User: What is the target, and where does the binder sit on it?

Advisor: It is the protein component of ribonuclease P from Chloroflexota, possibly just one domain. The binder, a nanobody, sits on a largely hydrophobic helical patch and the loops beside it.

User: Here is the target sequence: MQRERRLRKSSDFAAARRHGRSWADPLLVLIARRNGADASRFGFAVGRRVGNAVVRNQIKRRLRALTRPVDIADGWDLLFIARQGAANSSFSELARAVSRLLKRSRVASL

And the starting nanobody: QVQLQESGGGLVQAGGSLRLSCAASGNLFAFISLGWYRQAPGKEREFVAAISSGGRTLYADSVKGRFTISRDNAKNTVYLQMNSLKPEDTAVYYCASGNERYWGQGTQVTVSS

Modelled complex:
Amino acid sequence: MQRERRLRKSSDFAAARRHGRSWADPLLVLIARRNGADASRFGFAVGRRVGNAVVRNQIKRRLRALTRPVDIADGWDLLFIARQGAANSSFSELARAVSRLLKRSRVASL
Amino acid sequence: QVQLQESGGGLVQAGGSLRLSCAASGNLFAFISLGWYRQAPGKEREFVAAISSGGRTLYADSVKGRFTISRDNAKNTVYLQMNSLKPEDTAVYYCASGNERYWGQGTQVTVSS
């Protein structure tokens, strides 16, 4: 069970993948979809090809920490998908990837 | 994951002005809401002003019209311009993230009558 403002249902992940717009970075993919609700939600997907459970959980923790202080306009479902390169990235490299994706998608309150 | 450092506090006469600065570290400054809080001796910490990543501002009623919050994303800095200062504005002023998870160390503002 994820914390509040988190995508939880597999159907919501599937809906984002099916109907969302996407932007790619060498380390991450961002998918954004309007959710019809008031609150925006973050989802993080780190597939088994990225690494073992320890590596995958570390990447998820880093992404949660990076996005926690970020202003997001209301009504968005945002899904960050880790690519294989994320396993060997530094925290700073991951932060720059998040920054580039948020800027290109225009879903943050600028 | 964001570090905040306040500066610009000091002693000023009533009716005077000060500008506080909050320097932030980190790669995501442009996407973060920041705000100012203050705590006077024996009182609870209270909200003063906030600025969203998009530049929208919010002020406590007690400071509206006297204080102005602004941001400079190129310098990773948020400012609080404090005009028409009153002795009741005396407090330690803290910079904090909008989710109140990250806090600076504080800077003392003392307004003498």

How should I read the results?

Advisor: Residues are numbered sequentially along each chain, without an antibody numbering scheme. Every structure and outcome here is computed, and none is measured. Each variant is compared with the working design, the best so far.

User: Binder L28, in CDR1, packs against target L66, V98 and S99. Claim: the L28I variant and the starting design bind about equally. True or false?

Advisor: False; the variant is predicted to bind worse, and it has no reliable pose. Isoleucine is just as hydrophobic but branches nearer the backbone, so this spot may need leucine's shape.

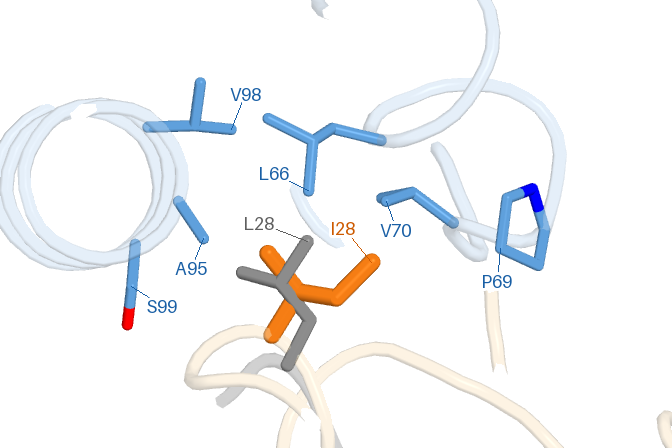
Binder L28I near target L66, V98 and S99, with the old side chain gray, the new one orange and target residues blue. Here and below, any dashes link polar atoms that lie close in one sampled model; some don't hold up in repeat predictions, and the text doesn't count them.

User: Binder S33 hydrogen-bonds to target D71, and binder G54 makes a backbone hydrogen bond with target S109. Is the variant with S33A and G54Q worth pursuing?

Advisor: Not for binding, which is predicted to stay about the same. A33 rests against target D71, while Q54 bonds to the backbone of target A108. Binder S53 loses its bond to target S109, so gains and losses may cancel. The starting design stays.

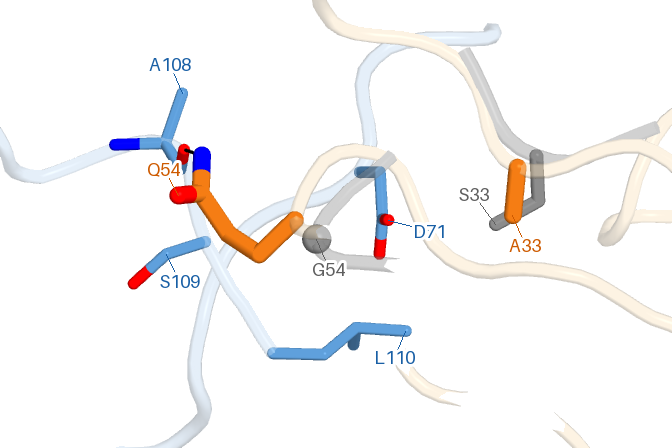
Binder G54Q and S33A with target D71, A108 and S109.

User: Besides L28 on its hydrophobic patch, the binder has N99 bonded to the backbone of target R68, and R101 against that same arginine. Is combining L28F, N99H and R101N neutral?

Advisor: No, it is predicted to be detrimental, and the pose becomes uncertain. Phenylalanine may be too bulky for leucine's place, but the three replacements cannot be judged separately.

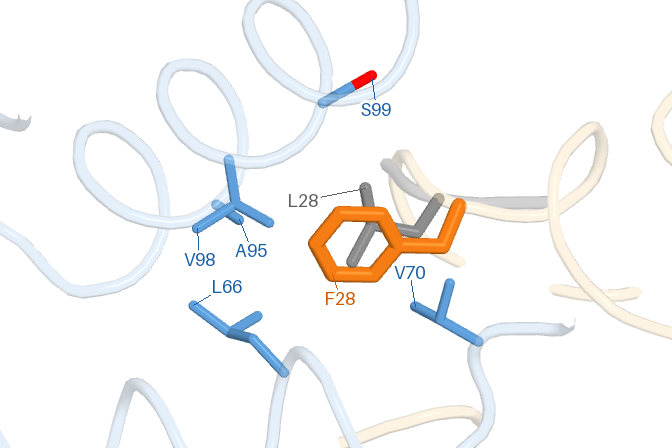
Binder L28F with target L66, V98 and S99.

User: Binder F31 touches target V70, S99, L102, K103, A108 and L110, and its backbone bonds to that of target D71. Is F31L expected to enhance or reduce affinity?

Advisor: It is expected to reduce it, with no dependable pose. Leucine probably cannot fill the space that the broad aromatic ring covers.

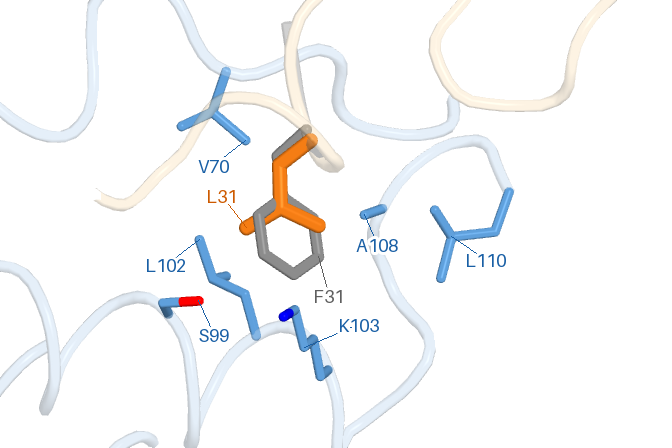
Binder F31L with target V70, L102, K103 and L110.

User: Binder I32 lies on target P69, and binder S52, in CDR2, only grazes target D71. Is the variant with I32W and S52R a poorer binder?

Advisor: No, it is predicted to be a better one and becomes the working design. W32 still lies on target P69, while R52 forms a salt bridge with target D71 and a hydrogen bond to target S109. Binder S33 and S53 each give up a hydrogen bond to that aspartate. Both charge pairing and ring stacking on proline could contribute.

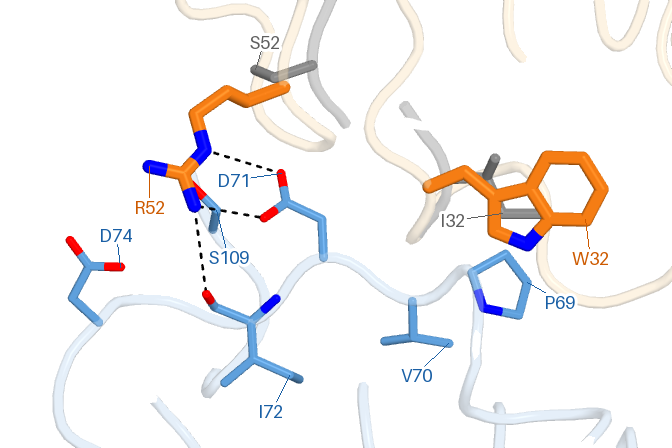
Binder S52R and I32W with target P69, D71 and S109.

User: Binder S33 now merely rests against target D71. Claim: the S33A variant and the working design bind about equally. True or false?

Advisor: False; the variant is predicted to bind better, so A33 is carried forward. It keeps the same contact. With binder R52 now engaging the aspartate, the serine hydroxyl may have become a partly buried polar group without a partner.

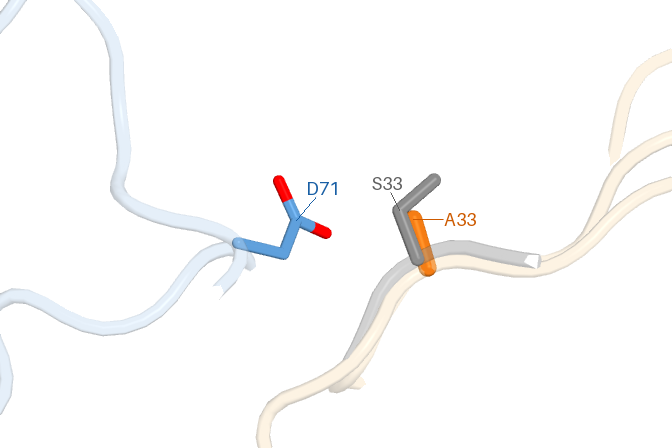
Binder S33A beside target D71.

User: Binder F31 still sits among target V70, S99, L102, K103 and A108. Is the F31K variant worth pursuing?

Advisor: No, it is predicted to bind far worse, and no trustworthy pose emerges. Lysine would bring a charge into a mostly nonpolar pocket, near target K103, which is probably costly.

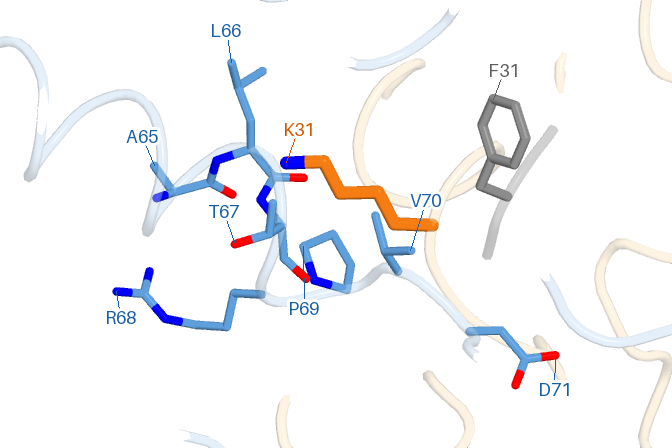
Binder F31K, with the variant laid onto the earlier design's pose, near target P69, V70 and D71.

User: Binder Y102, in CDR3, leans on target R68. Is Y102L neutral for binding?

Advisor: No, it is predicted to be detrimental. The leucine only brushes target P69 and no longer packs against R68. An aromatic face suits arginine's flat, charged end, which likely explains the loss.

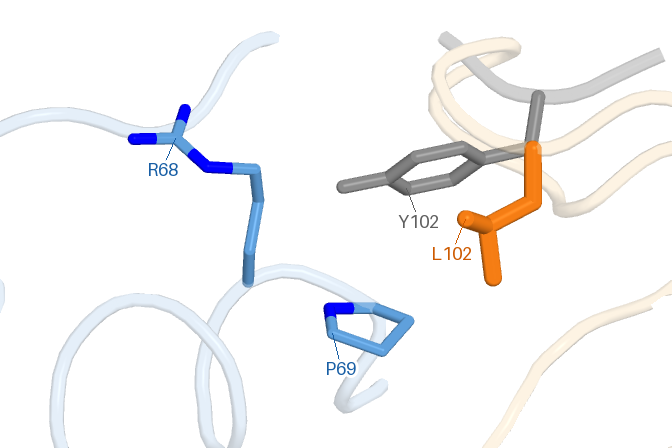
Binder Y102L with target R68 and P69.

User: Binder N27 touches target L66 and A95, and binder S53 hydrogen-bonds to target D71 and S109. Are N27Y and S53T together expected to enhance or reduce affinity?

Advisor: They are expected to do neither, so they are not kept. Y27 reaches further, to target F91 and S92, while T53 gains a bond to target D71 and loses the one to S109. The wider contact brings no clear net benefit.

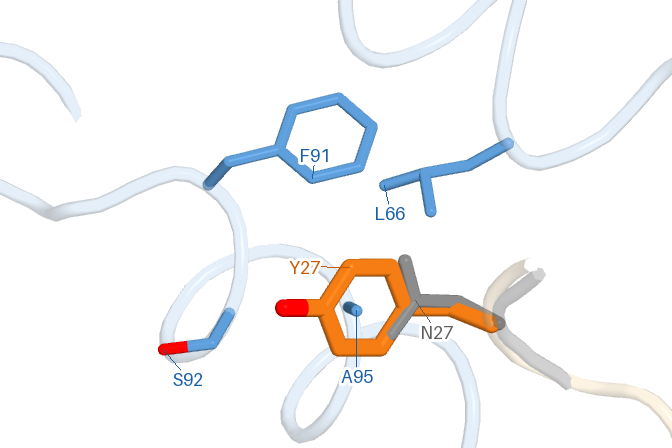
Binder N27Y with target L66, F91, S92 and A95.

User: Starting again from binder N27 against target L66 and A95, is the N27P variant a poorer binder?

Advisor: No, it is predicted to be a better one and becomes the working design. Proline packs against target L66 and F91. Its compact nonpolar ring seems to suit that surface, and it may also stiffen CDR1 in a useful shape.

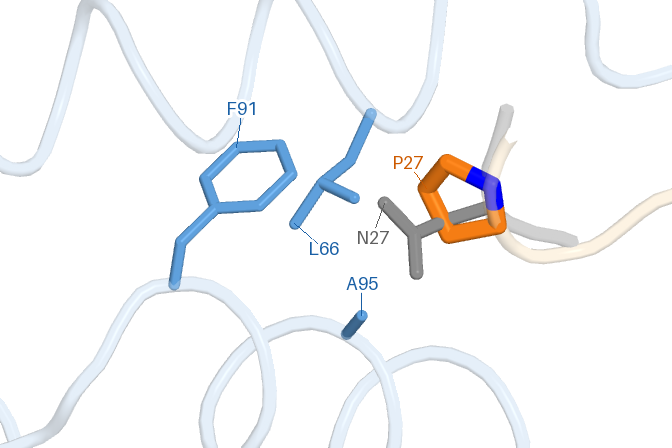
Binder N27P with target L66, F91 and A95.

User: Binder S53 bonds to target D71 through its own backbone, also bonds to target S109, and touches target L110. Claim: the S53A variant and the working design bind about equally. True or false?

Advisor: True, about equally in the prediction, and serine stays. Alanine keeps only the backbone bond to target D71, which suggests that the hydroxyl contributes little.

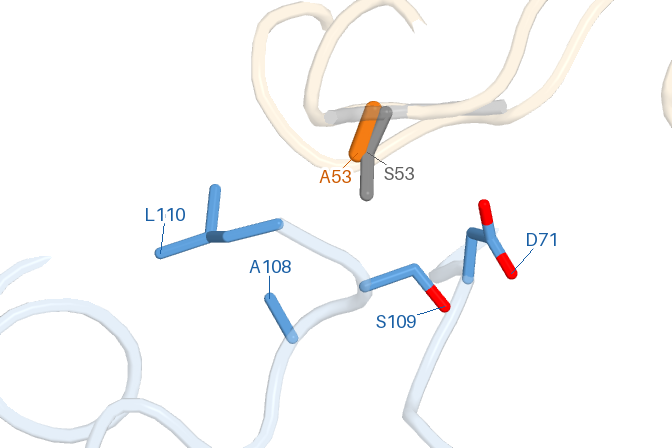
Binder S53A with target D71, S109 and L110.

User: Binder R52 has its salt bridge with target D71, plus hydrogen bonds to target I72 and S109. Is the R52Y variant worth pursuing?

Advisor: No, it is predicted to bind worse. Tyrosine makes only glancing contact with target D71, S109 and L110. Arginine's charge and hydrogen bonding appear to matter, since bulk alone does not replace them.

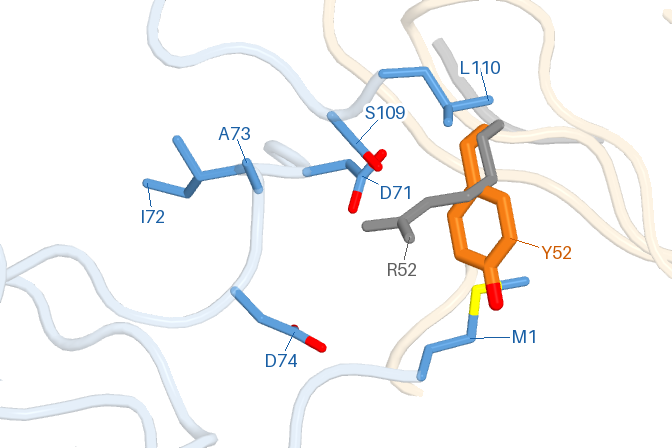
Binder R52Y with target D71, I72, S109 and L110.

User: Binder A30 grazes target L110, binder S53 bonds to target D71 and S109, and binder N99 bonds to the backbone of target R68. Is combining A30L, S53K and N99R neutral?

Advisor: No, it is predicted to be detrimental. L30 skims target K103, K53 shifts to target A108, and R99 touches target M1 and forms a salt bridge with target D74. The earlier bonds from positions 53 and 99 vanish, as does binder G54's backbone bond with target S109. Those losses may outweigh the new bridge, though no single replacement can be blamed.

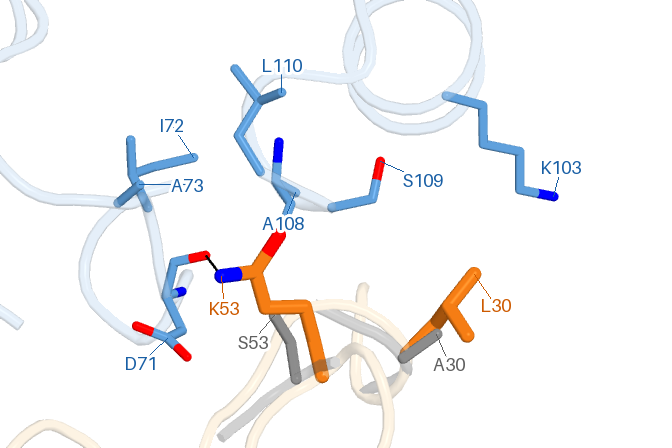
Binder S53K and A30L with target D71, K103, A108 and S109.

User: Binder F31 fills its pocket out to target A108 and L110, and binder A33 rests on target D71. Are F31M and A33T together expected to enhance or reduce affinity?

Advisor: They are expected to reduce it greatly. M31 keeps part of the pocket but loses target A108 and L110, while T33 adds a hydrogen bond to target D71. Losing the ring fits the earlier results at position 31, although restoring a hydroxyl at 33 could also hurt.

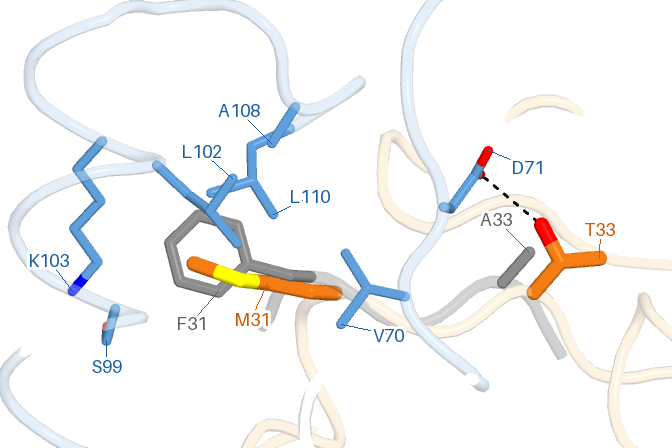
Binder F31M and A33T with target V70, D71, L102, A108 and L110.

User: Binder R101 packs against target R68, bringing like charges close. Is the R101K variant a poorer binder?

Advisor: No, it is predicted to be equivalent, so arginine remains. Lysine also packs against target R68, suggesting that either long side chain can supply this contact.

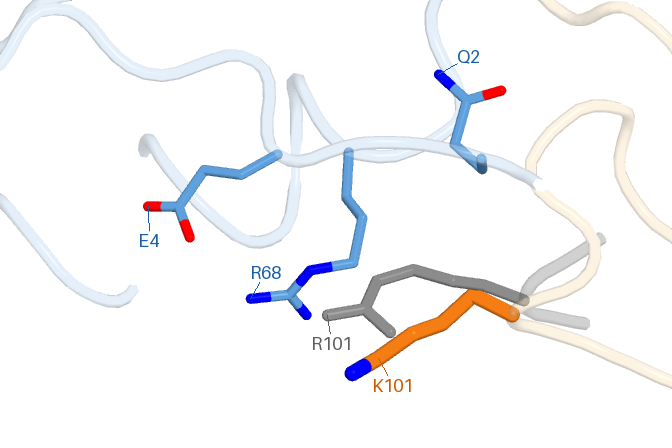
Binder R101K with target Q2, E4 and R68.

User: Binder A30 grazes target L110, binder L58 has no lasting target contact, and binder N99 bonds to the backbone of target R68. Claim: the variant with A30V, L58K and N99Y binds about as well as the working design. True or false?

Advisor: False; it is predicted to bind better, and all three are carried forward. V30 and K58 make no consistent target contact, while Y99 packs against target R5. An aromatic ring on arginine is a plausible source of the gain, but indirect effects of the other two cannot be excluded.

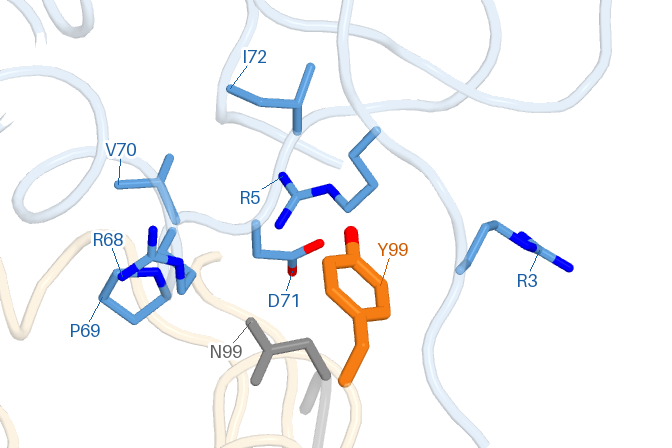
Binder N99Y with target R3, R5 and R68.

User: Binder R101 and Y102 both lie against target R68, and the tyrosine now hydrogen-bonds to it too. Is the variant with R101N and Y102I worth pursuing?

Advisor: No, it is predicted to bind worse. N101 hardly reaches target M1, and I102 has no stable contact. Removing the like-charge pair apparently does not make up for losing the packing on target R68.

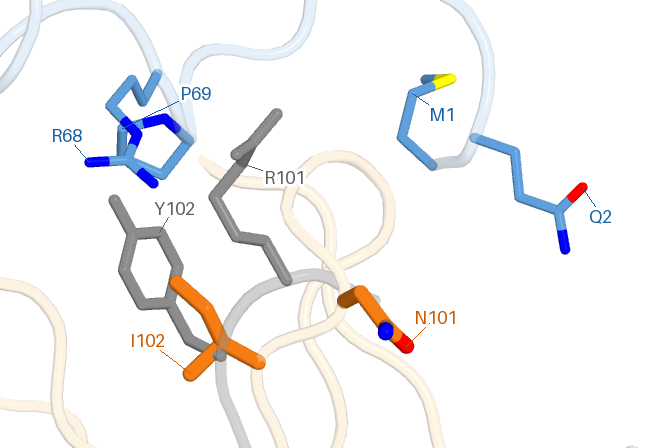
Binder R101N and Y102I with target M1, R68 and P69.

User: Binder F31 occupies its pocket, binder S97 brushes target P69, and binder Y102 engages target R68. Is combining F31L, S97G and Y102T neutral?

Advisor: No, it is predicted to be severely detrimental. L31 keeps its backbone bond but packs only against target V70 and L102, and G97 and T102 lose touch with the target. Binder E100 gains a salt bridge with target R68 as binder R101 leaves it. Losing both aromatic rings is the likely cause, since replacing each alone was also unfavorable.

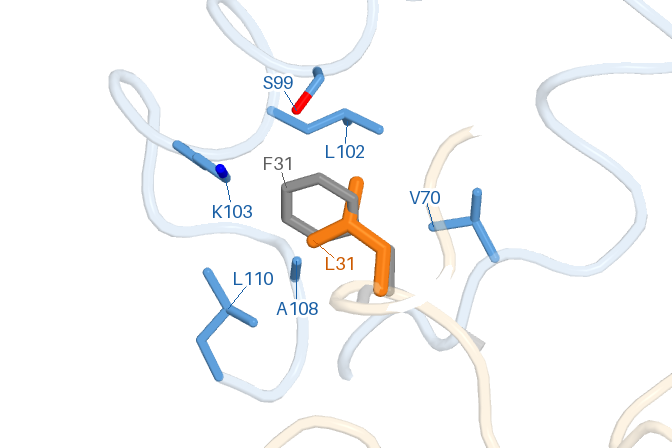
Binder F31L with target V70, S99, L102, K103 and A108.

User: Which design is best overall?

Advisor: The one carrying N27P, A30V, I32W, S33A, S52R, L58K and N99Y. It is predicted to bind far better than the start, with a confidently modelled interface.

Its sequence is: QVQLQESGGGLVQAGGSLRLSCAASGPLFVFWALGWYRQAPGKEREFVAAIRSGGRTKYADSVKGRFTISRDNAKNTVYLQMNSLKPEDTAVYYCASGYERYWGQGTQVTVSS

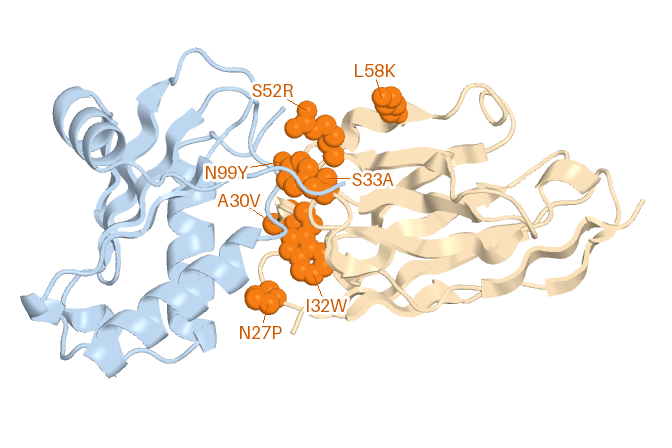
The whole final complex, with the target pale blue, the binder pale orange and side chains that differ from the start as orange spheres.

User: What does this target want from a binder?

Advisor: The predictions favor a closely fitted hydrophobic CDR1: phenylalanine at 31 among target V70, L102 and K103, leucine at 28 against target L66 and V98, and proline at 27 beside target F91. At target D71, they favor arginine at binder position 52, with alanine at 33. They also favor tyrosine at 102 against target R68. Tryptophan at 32 on target P69 and tyrosine at 99 on target R5 look useful, but neither was tried alone.

Binder position 53 tolerates alanine, and 101 tolerates lysine. The predictions argue against reshaping L28, removing the ring at 31 or 102, giving up the salt bridge at 52 and, especially, putting a charge into the pocket that F31 fills.